A nanobody against a tail fiber assembly protein

The target is a tail fiber assembly protein from Enterobacteriaceae, or possibly one domain of it, and the binder is a nanobody of 120 residues. All structures and binding effects described here come from computational prediction, with no laboratory measurement behind them.

Target sequence: MNYWFSPKNNAFYPVALKESYEAAGSLPDDIIDVSDDIFIEFSGTPPEGKTRSVGADSMPCWEDLPVESLSKEELKAQARRLRDYLLKPLIK

Starting nanobody: QVQLQESGGGLVQAGGSLRLSCAASGSINSIFRTDWDRQAPGKQRELVATIISDGSTHYADSVKGRFTISRDNAKNTVYLQMNSLKPEDTAVYYCNAHVPGSGGALDGYWGQGTQVTVSS

Predicted structure:
């Protein structure tokens, strides 16, 4: 029980920081306990084309990005990767 | 407000070793979690290893027993020691730092990546 998740805020709250949240009054009232595995997967970088959302069970899940948002983000990422591949020897 | 600089990538023969470094600067006192991810051409990015501020670690199954993540707080640097390297470890390796934002949510900061190429 090292981590809390707030479905309302779609955000994780490490239990180790409890005193900081209490001093600031910032701990949400809807927190639930989540496993270390859930925290490690869902507080990290989303899989390509995905964003964290809240499932029907009030747990984090991965959902597809909206088509419009994915298109812009994917195009920018692809352009950066291609540029970096072609210009790899030049480090600034 | 966290800047990350990866280094230590290169070309190595299969069975060899490399150590990657992720040097952090800026508002580093609040880093809660640091990850190494990797991405090979045509593949999705993969979480490789994680170190939490309390020192606990997590590894992808594909690297357990071969890779070790560690932190040197005096140098504000996270390392990935990669041993027994295989051609399938070839990828760009990224470090990612996660910092509590307002309300406790974690914000991520990324380095630019370092190439690791393992030849057979």
């Amino acid at each position: 029980m090292n981590y809390w998740f707030s479905p309302k805020n779609n955000a994780f709250y490490p239990v180790a920081l409890k005193e900081s949240y209490e001093a600031a009054g910032s701990l949400p009232d809807d927190i639930i306990d989540v496993s270390d595995d859930i925290f490690i997967e869902f507080s990290g970088t989303p899989p390509e084309g995905k964003t964290r959302s809240v499932g029907a069970d009030s747990m984090p899940c991965w959902e597809d990005l909206p088509v419009e948002s994915l298109s812009k983000e994917e195009l920018k990422a692809q352009a950066r990767r291609l540029r970096d591949y072609l210009l790899k020897p030049l480090i600034k | 407000q966290v800047q990350l600089q990866e280094s230590g990538g290169g070309l190595v023969q299969a069975g060899g070793s490399l150590r990657l470094s992720c040097a952090a600067s800026g508002s580093i006192n609040s880093i809660f979690r640091t990850d190494w991810d990797r991405q090979a051409p045509g593949k999705q990015r993969e979480l490789v290893a994680t170190i939490i501020s309390d020192g606990s670690t997590h590894y992808a199954d594909s690297v357990k027993g071969r890779f070790t993540i560690s932190r040197d707080n005096a140098k504000n640097t996270v390392y990935l020691q990669m041993n027994s390297l295989k051609p399938e470890d070839t990828a760009v390796y990224y470090c990612n730092a996660h910092v509590p934002g307002s309300g406790g949510a974690l914000d991520g900061y990324w380095g630019q990546g370092t190439q690791v190429t393992v030849s057979s």

Residues are numbered sequentially along each chain, without an antibody numbering scheme. The starting design sits across the target's helical Phe39, Ile40 and Ser43 and the neighboring strands and loops. From CDR1, the first binding loop, Phe32 packs on target Tyr3, Pro14 and Phe39, while Arg33 hydrogen-bonds to the helix. Thr50 and His58 of CDR2 rest on target Ile40. CDR3 reaches target Tyr13, Leu17, Phe39 and Gly44, and framework residues Arg45 and Trp110 lie against target Thr45. Each round edits the nanobody and is compared with the best design so far.

Round 1 makes p.Arg33Gln and p.Gly104Ser. Arg33 packs on target Ile40 and hydrogen-bonds to Ser43 and the backbone of Phe39 and Ile40; Gly104, in CDR3, only grazes target Phe12, Tyr13 and Tyr21. Predicted affinity falls sharply, and no reliable pose emerges. Glutamine probably cannot match arginine's reach and spread of hydrogen-bond donors, although the serine may also contribute.

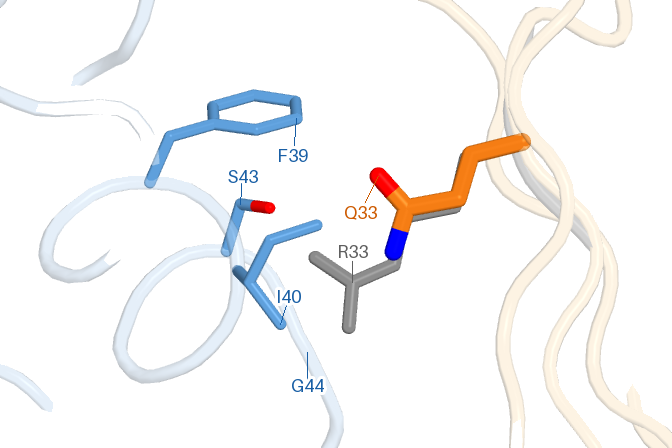
Close-up of p.Arg33Gln overlaid on the earlier pose, with the old side chain gray, the new one orange, and target Phe39, Ile40 and Ser43 blue. Each close-up shows one of several predicted models, with close polar atoms joined by dashes; the description keeps to bonds found in a majority of the models.

Round 2 pairs p.Arg33Met, at the same helix contact, with p.Ala105Leu, at a CDR3 residue that brushes target Ala11 and Phe12. The calculation strongly disfavors the pair and cannot place the binder with confidence. Methionine is long but donates no side-chain hydrogen bonds, which again suggests that Arg33's polar tip matters.

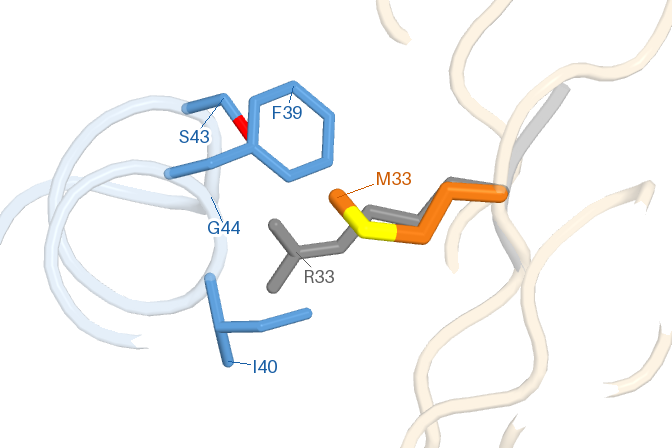
The p.Arg33Met edit overlaid on the earlier pose, near target Phe39, Ile40 and Ser43.

Round 3 edits CDR2 with p.Ile52Leu and p.His58Tyr. Ile52 makes only glancing contact with target Tyr3, Phe39 and Ile40, and His58 packs on Ile40. Predicted affinity rises greatly, and both edits are carried forward. Leu52 now packs on target Phe39 and Ile40, and Tyr58 stays on Ile40. The pose shifts: binder Phe32 leaves target Tyr3 and Phe39 for Leu17, and binder His98 stops packing on target Gly44. In the framework, Asp37 gains a hydrogen bond to target Thr45, and Gln44 packs on target Glu48. Leucine branches farther from the backbone than isoleucine and may cover the hydrophobic helix face better, but neither edit is tested alone.

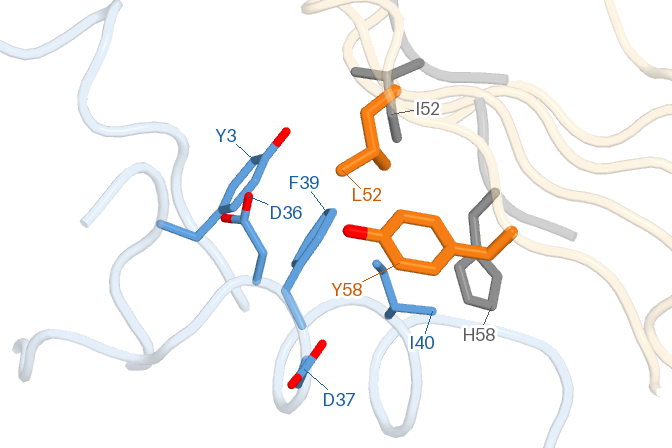
The p.Ile52Leu and p.His58Tyr edits beside target Phe39 and Ile40.

Round 4 tries p.Tyr58Lys and p.Gly103Ser. Tyr58 lies on target Ile40, while Gly103 of CDR3 skims target Tyr13 and Ser26. The variant ranks about level and is not adopted. Lys58 keeps the packing and adds a salt bridge to the target's Asp37, while Ser103 stays peripheral. Binder Gln44 loses a hydrogen bond to the backbone of target Gly49. An exposed salt bridge may gain little because both charges are already well hydrated.

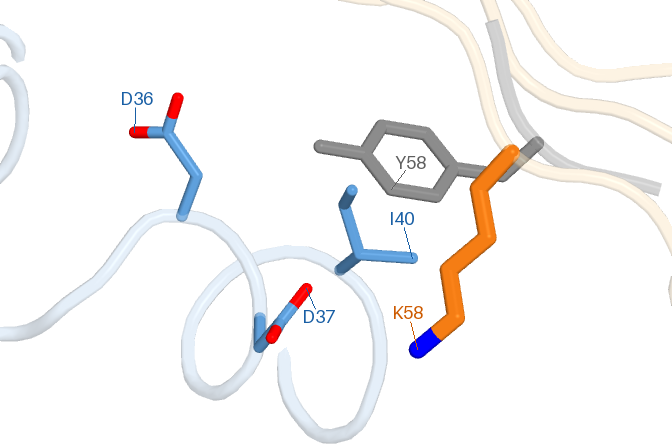
The p.Tyr58Lys edit beside target Asp36, Asp37 and Ile40.

Round 5 combines p.Asp54Ser and p.Leu106Arg. Asp54, in CDR2, sits near the like-charged target Asp36. Leu106, in CDR3, packs on target Tyr3, Pro14 and Phe39, and its backbone hydrogen-bonds to that of Phe12. The edits are predicted to impair binding severely. The nanobody takes a different pose, with Arg106 on target Leu65 and Ser54 hardly touching target Tyr3. The likelier cause is a charge placed where leucine filled a hydrophobic patch.

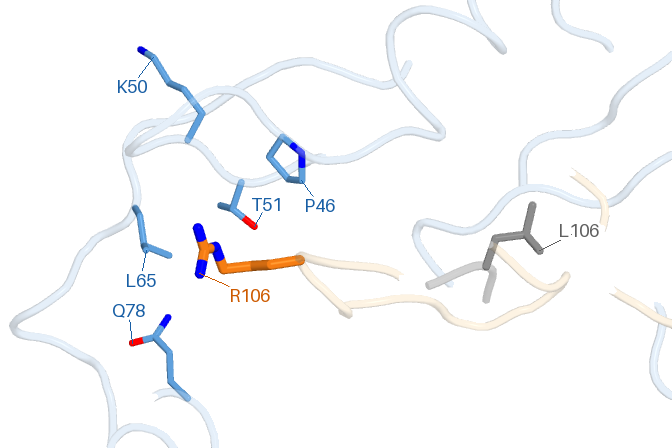
The p.Leu106Arg edit, with the old binder overlaid on the new pose, near target Pro46, Thr51 and Leu65.

Round 6 introduces p.Asp35Tyr and p.Tyr58Arg. Asp35 of CDR1 just reaches target Gly44, and Tyr58 packs on target Ile40. This variant ranks worse. Tyr35 packs on target Gly44 and hydrogen-bonds to Thr45, and Arg58 adds a salt bridge to target Asp37 while keeping Ile40. However, the pose shifts, and binder Arg33 and Gln44 lose their bonds to the backbone of target Phe39 and Gly49, respectively. The new contacts may not repay the ones they displace.

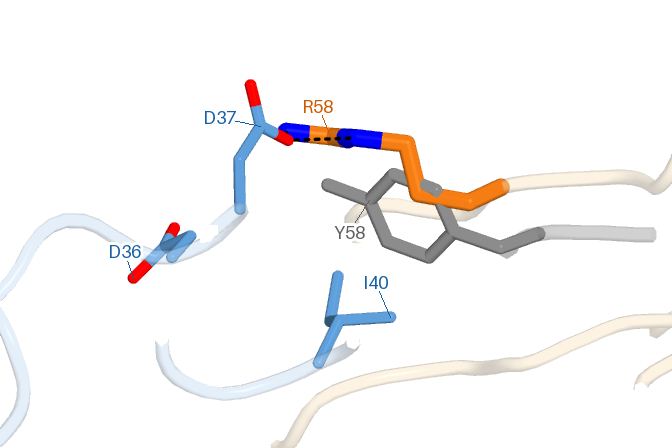
The p.Tyr58Arg edit beside target Asp36, Asp37 and Ile40.

Round 7 makes p.Leu52Val and p.Gly104Lys. Leu52 covers target Phe39 and Ile40, and the Gly104 backbone hydrogen-bonds to target Tyr21. Predicted affinity falls steeply. In a different pose, Val52 packs on target Tyr3 and Phe39, and Lys104 meets target Asn9 and Asn10. Valine may be too short to span the helix face, and the loop may need glycine's flexibility.

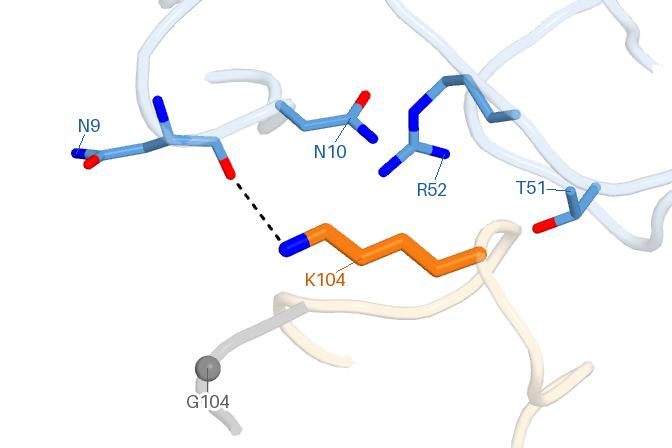
The p.Gly104Lys edit, with the old binder overlaid on the new pose, near target Asn9 and Asn10.

Round 8 revisits those contacts with p.Leu52Arg and p.Gly104Val. The pair is heavily disfavored by the calculation, which yields no trustworthy pose. Arginine would bring charge to a nonpolar surface, and valine would restrict the loop's backbone; either could be responsible.

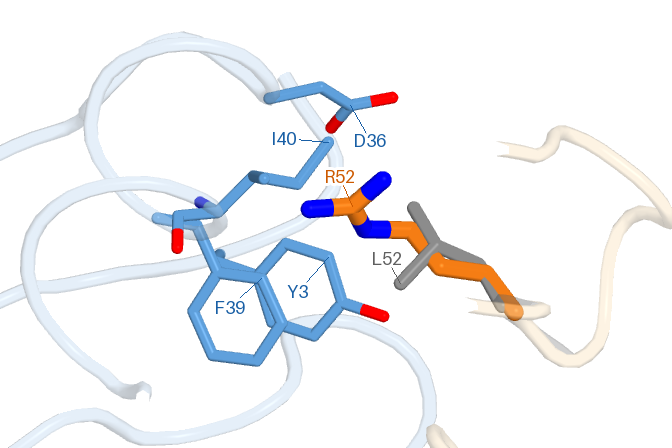
The p.Leu52Arg edit overlaid on the earlier pose, near target Asp36, Phe39 and Ile40.

Round 9 tests p.Asp35His, at the edge of target Gly44, and p.Leu52Gln, over target Phe39 and Ile40. The design ranks far worse. His35 still scarcely meets Gly44, and Gln52 only brushes target Tyr3. As the pose shifts, binder Arg33 loses its hydrogen bonds to the helix. Hydrophobic packing at position 52 may help hold that arginine in place.

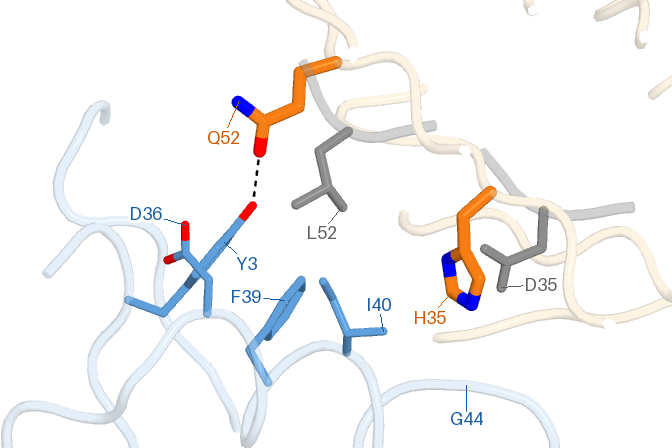
The p.Leu52Gln and p.Asp35His edits near target Tyr3, Phe39, Ile40 and Gly44.

Round 10 applies p.Leu52Lys and p.Leu106Arg to leucines that both pack on target Phe39. Predicted affinity drops a long way, and the binder's placement is uncertain. Charging both positions plausibly removes much of the nonpolar contact around that ring.

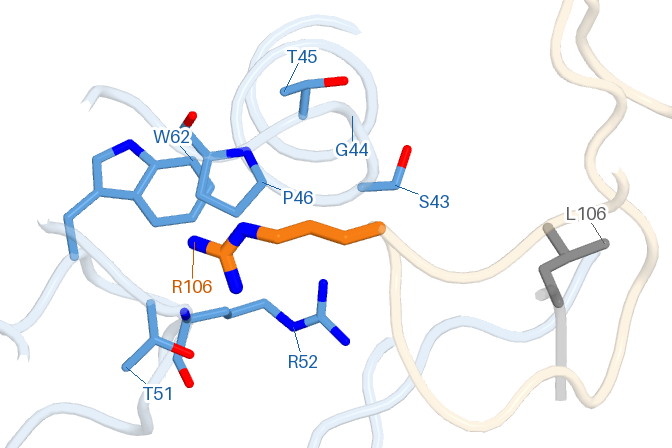
The p.Leu106Arg edit overlaid on the earlier pose, near target Ser43, Thr45 and Trp62.

Round 11 changes CDR3 with p.Pro100Tyr and p.Ala105Pro. Pro100 rests on target Leu17, and Ala105 on target Tyr13. Binding is predicted to suffer badly. In a shifted pose, Tyr100 packs on target Pro14, Leu17 and Phe39, but Pro105 leaves Tyr13 and only grazes Ala11. Binder Arg33 also stops packing on Phe39. Removing one proline and adding another may reshape the loop at a cost that the extra aromatic contact cannot cover.

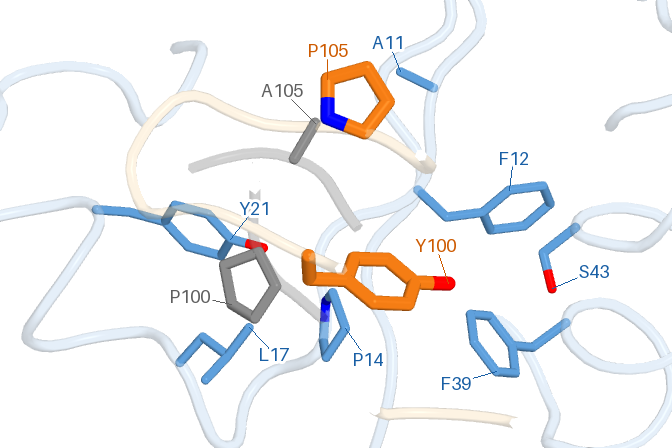
The p.Pro100Tyr and p.Ala105Pro edits near target Ala11, Pro14, Leu17 and Phe39.

Round 12 brings p.Phe32Val and p.Leu52Phe. Phe32 packs on target Pro14 and Leu17, and Leu52 on target Phe39 and Ile40. The variant ranks much worse and has no dependable pose. All these side chains are hydrophobic, so shape is the likely issue: valine may leave a gap, and phenylalanine may crowd the helix.

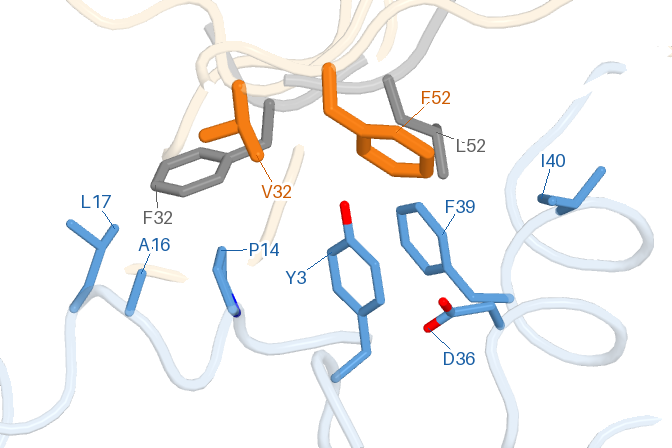
The p.Phe32Val and p.Leu52Phe edits near target Pro14, Leu17, Phe39 and Ile40.

Round 13 joins p.Asp54Ser with p.Asp107Glu. Asp54 lies close to target Asp36, while Asp107 of CDR3 has no lasting target contact. The calculation favors this pair, and it becomes the best design so far. Ser54 barely meets Asp36, Glu107 still has no steady partner, and binder Leu52 now packs on Asp36 too. Relief of charge repulsion is the likely reason, though Glu107 cannot be excluded. The result also points to Arg106 as the trouble in round 5.

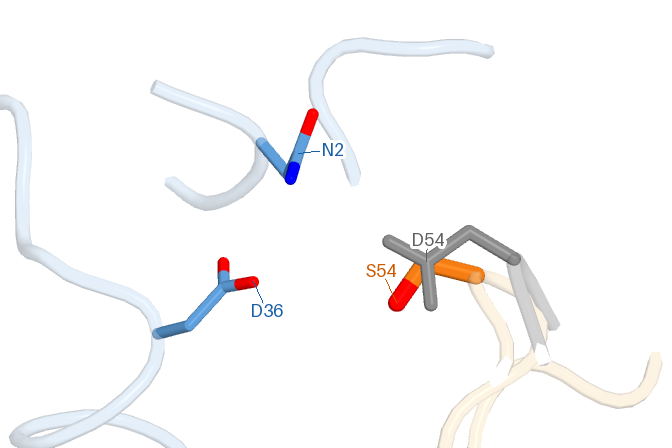
The p.Asp54Ser edit beside target Asn2 and Asp36.

Round 14 edits CDR1 with p.Phe32Tyr and p.Arg33Phe. Phe32 sits on target Pro14 and Leu17, and Arg33 both packs against and hydrogen-bonds to the target helix. A large fall in predicted affinity follows, with no reliable pose. Phenylalanine cannot replace arginine's hydrogen bonds, so the added hydroxyl at position 32 is hard to judge.

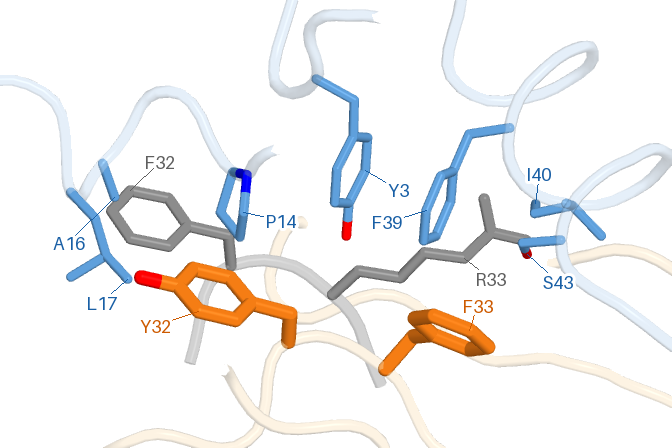
The p.Arg33Phe and p.Phe32Tyr edits near target Pro14, Leu17, Phe39, Ile40 and Ser43.

Round 15 tries p.His98Leu and p.Gly103Ser in CDR3. His98 lightly touches target Ser43, and Gly103 skims target Tyr13 and Ser26. Predicted affinity is essentially unchanged, and the edits are left behind. Leu98 packs on target Phe39 and Ser43, while Ser103 remains marginal. The pose shifts, and binder Leu52 and Leu106 lose target Asp36 and Tyr3, respectively, so gains and losses may cancel.

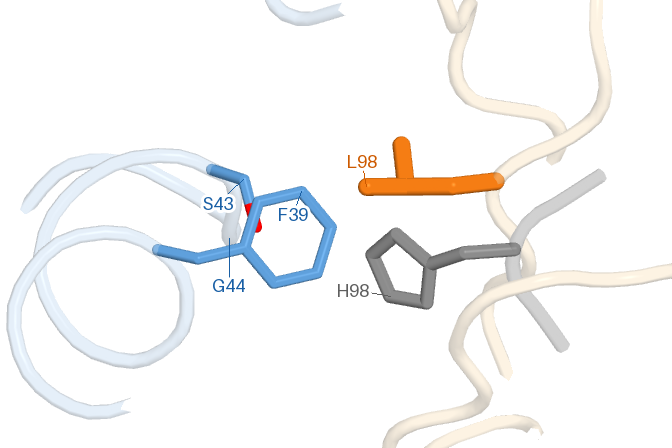
The p.His98Leu edit beside target Phe39, Ser43 and Gly44.

Round 16 makes p.Phe32Leu, over target Pro14 and Leu17, and p.Tyr58His, over target Ile40. The calculation strongly disfavors the result. Leu32 keeps Pro14 but loses Leu17, while His58 still packs on Ile40. The smaller side chain at 32 may underfill its site, but this round also undoes an edit from round 3, so the cause remains open.

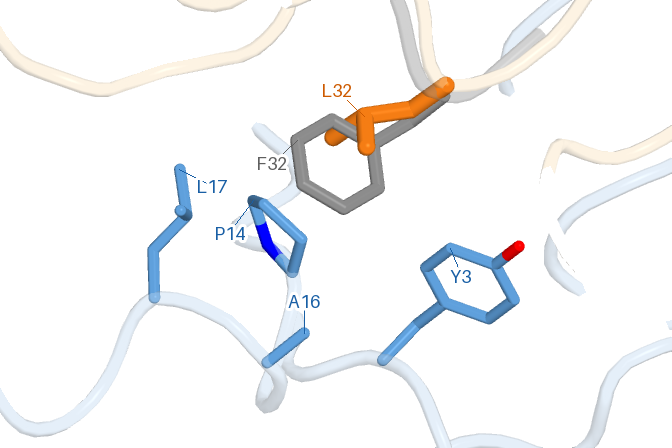
The p.Phe32Leu edit near target Tyr3, Pro14, Ala16 and Leu17.

Round 17 pairs p.Gly103Ser, at the fringe of target Tyr13 and Ser26, with p.Gly108Ala, at a CDR3 position without steady target contact. The ranking hardly moves, and neither edit is kept. Contacts at both positions stay as they were, suggesting room for small side chains there.

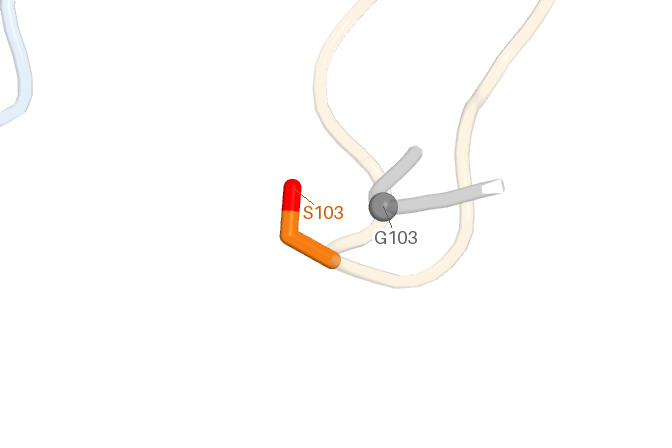
The p.Gly103Ser edit, with no target residue close enough to be drawn.

Round 18 combines p.Phe32Leu and p.Asp35Tyr. Phe32 packs on target Pro14 and Leu17, and Asp35 just reaches target Gly44. The edits are predicted to impair binding greatly, and no confident placement is found. Each has already appeared in a disfavored pair, so lost aromatic packing and added bulk at position 35 may both contribute.

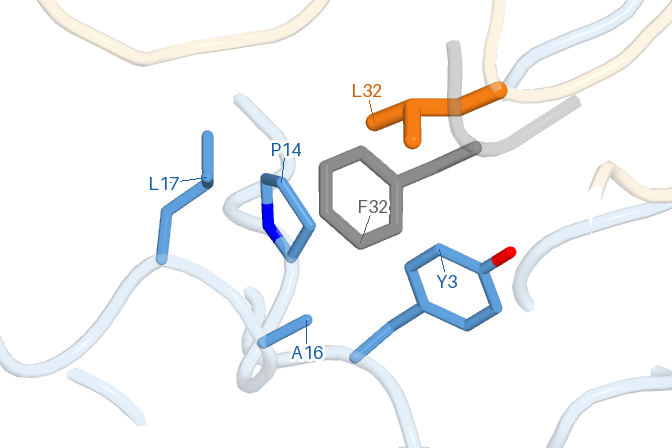
The p.Phe32Leu edit near target Pro14 and Leu17.

The best design overall comes from round 13 and carries p.Ile52Leu, p.Asp54Ser, p.His58Tyr and p.Asp107Glu. It ranks far better than the start, and its interface is predicted with confidence.

Final nanobody: QVQLQESGGGLVQAGGSLRLSCAASGSINSIFRTDWDRQAPGKQRELVATILSSGSTYYADSVKGRFTISRDNAKNTVYLQMNSLKPEDTAVYYCNAHVPGSGGALEGYWGQGTQVTVSS

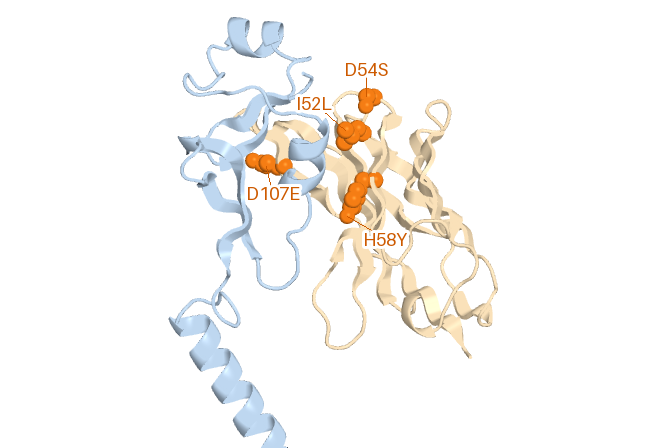
The final complex, with the target pale blue, the binder pale orange and the side chains that differ from the start as orange spheres.

Because every round pairs edits, preferences at single positions remain inferences. The predictions favor a binder that covers the target's Phe39 and Ile40 with well-fitted hydrophobic groups and hydrogen-bonds to the same helix. That means leucine at 52 and arginine at 33, with tyrosine at 58, where lysine also appears tolerated. Beside the helix, they favor Phe32 on target Pro14 and Leu17, and Leu106 on target Tyr3, Pro14 and Phe39. CDR3 fares best retaining Pro100, Gly104 and Ala105 against target Leu17, Tyr21 and Tyr13, while framework Asp37 and Gln44 bond to target Thr45 and Gly49. A small neutral residue at 54 appears to suit the acidic target Asp36, and serine at 103 makes little difference.

The predictions argue against replacing Arg33 or Phe32, putting charge at 52 or 106, changing the size or polarity of Leu52, or enlarging residues 35 and 104. Added contacts bring no predicted gain in these rounds when they come at the expense of the packing and hydrogen bonds around the target helix.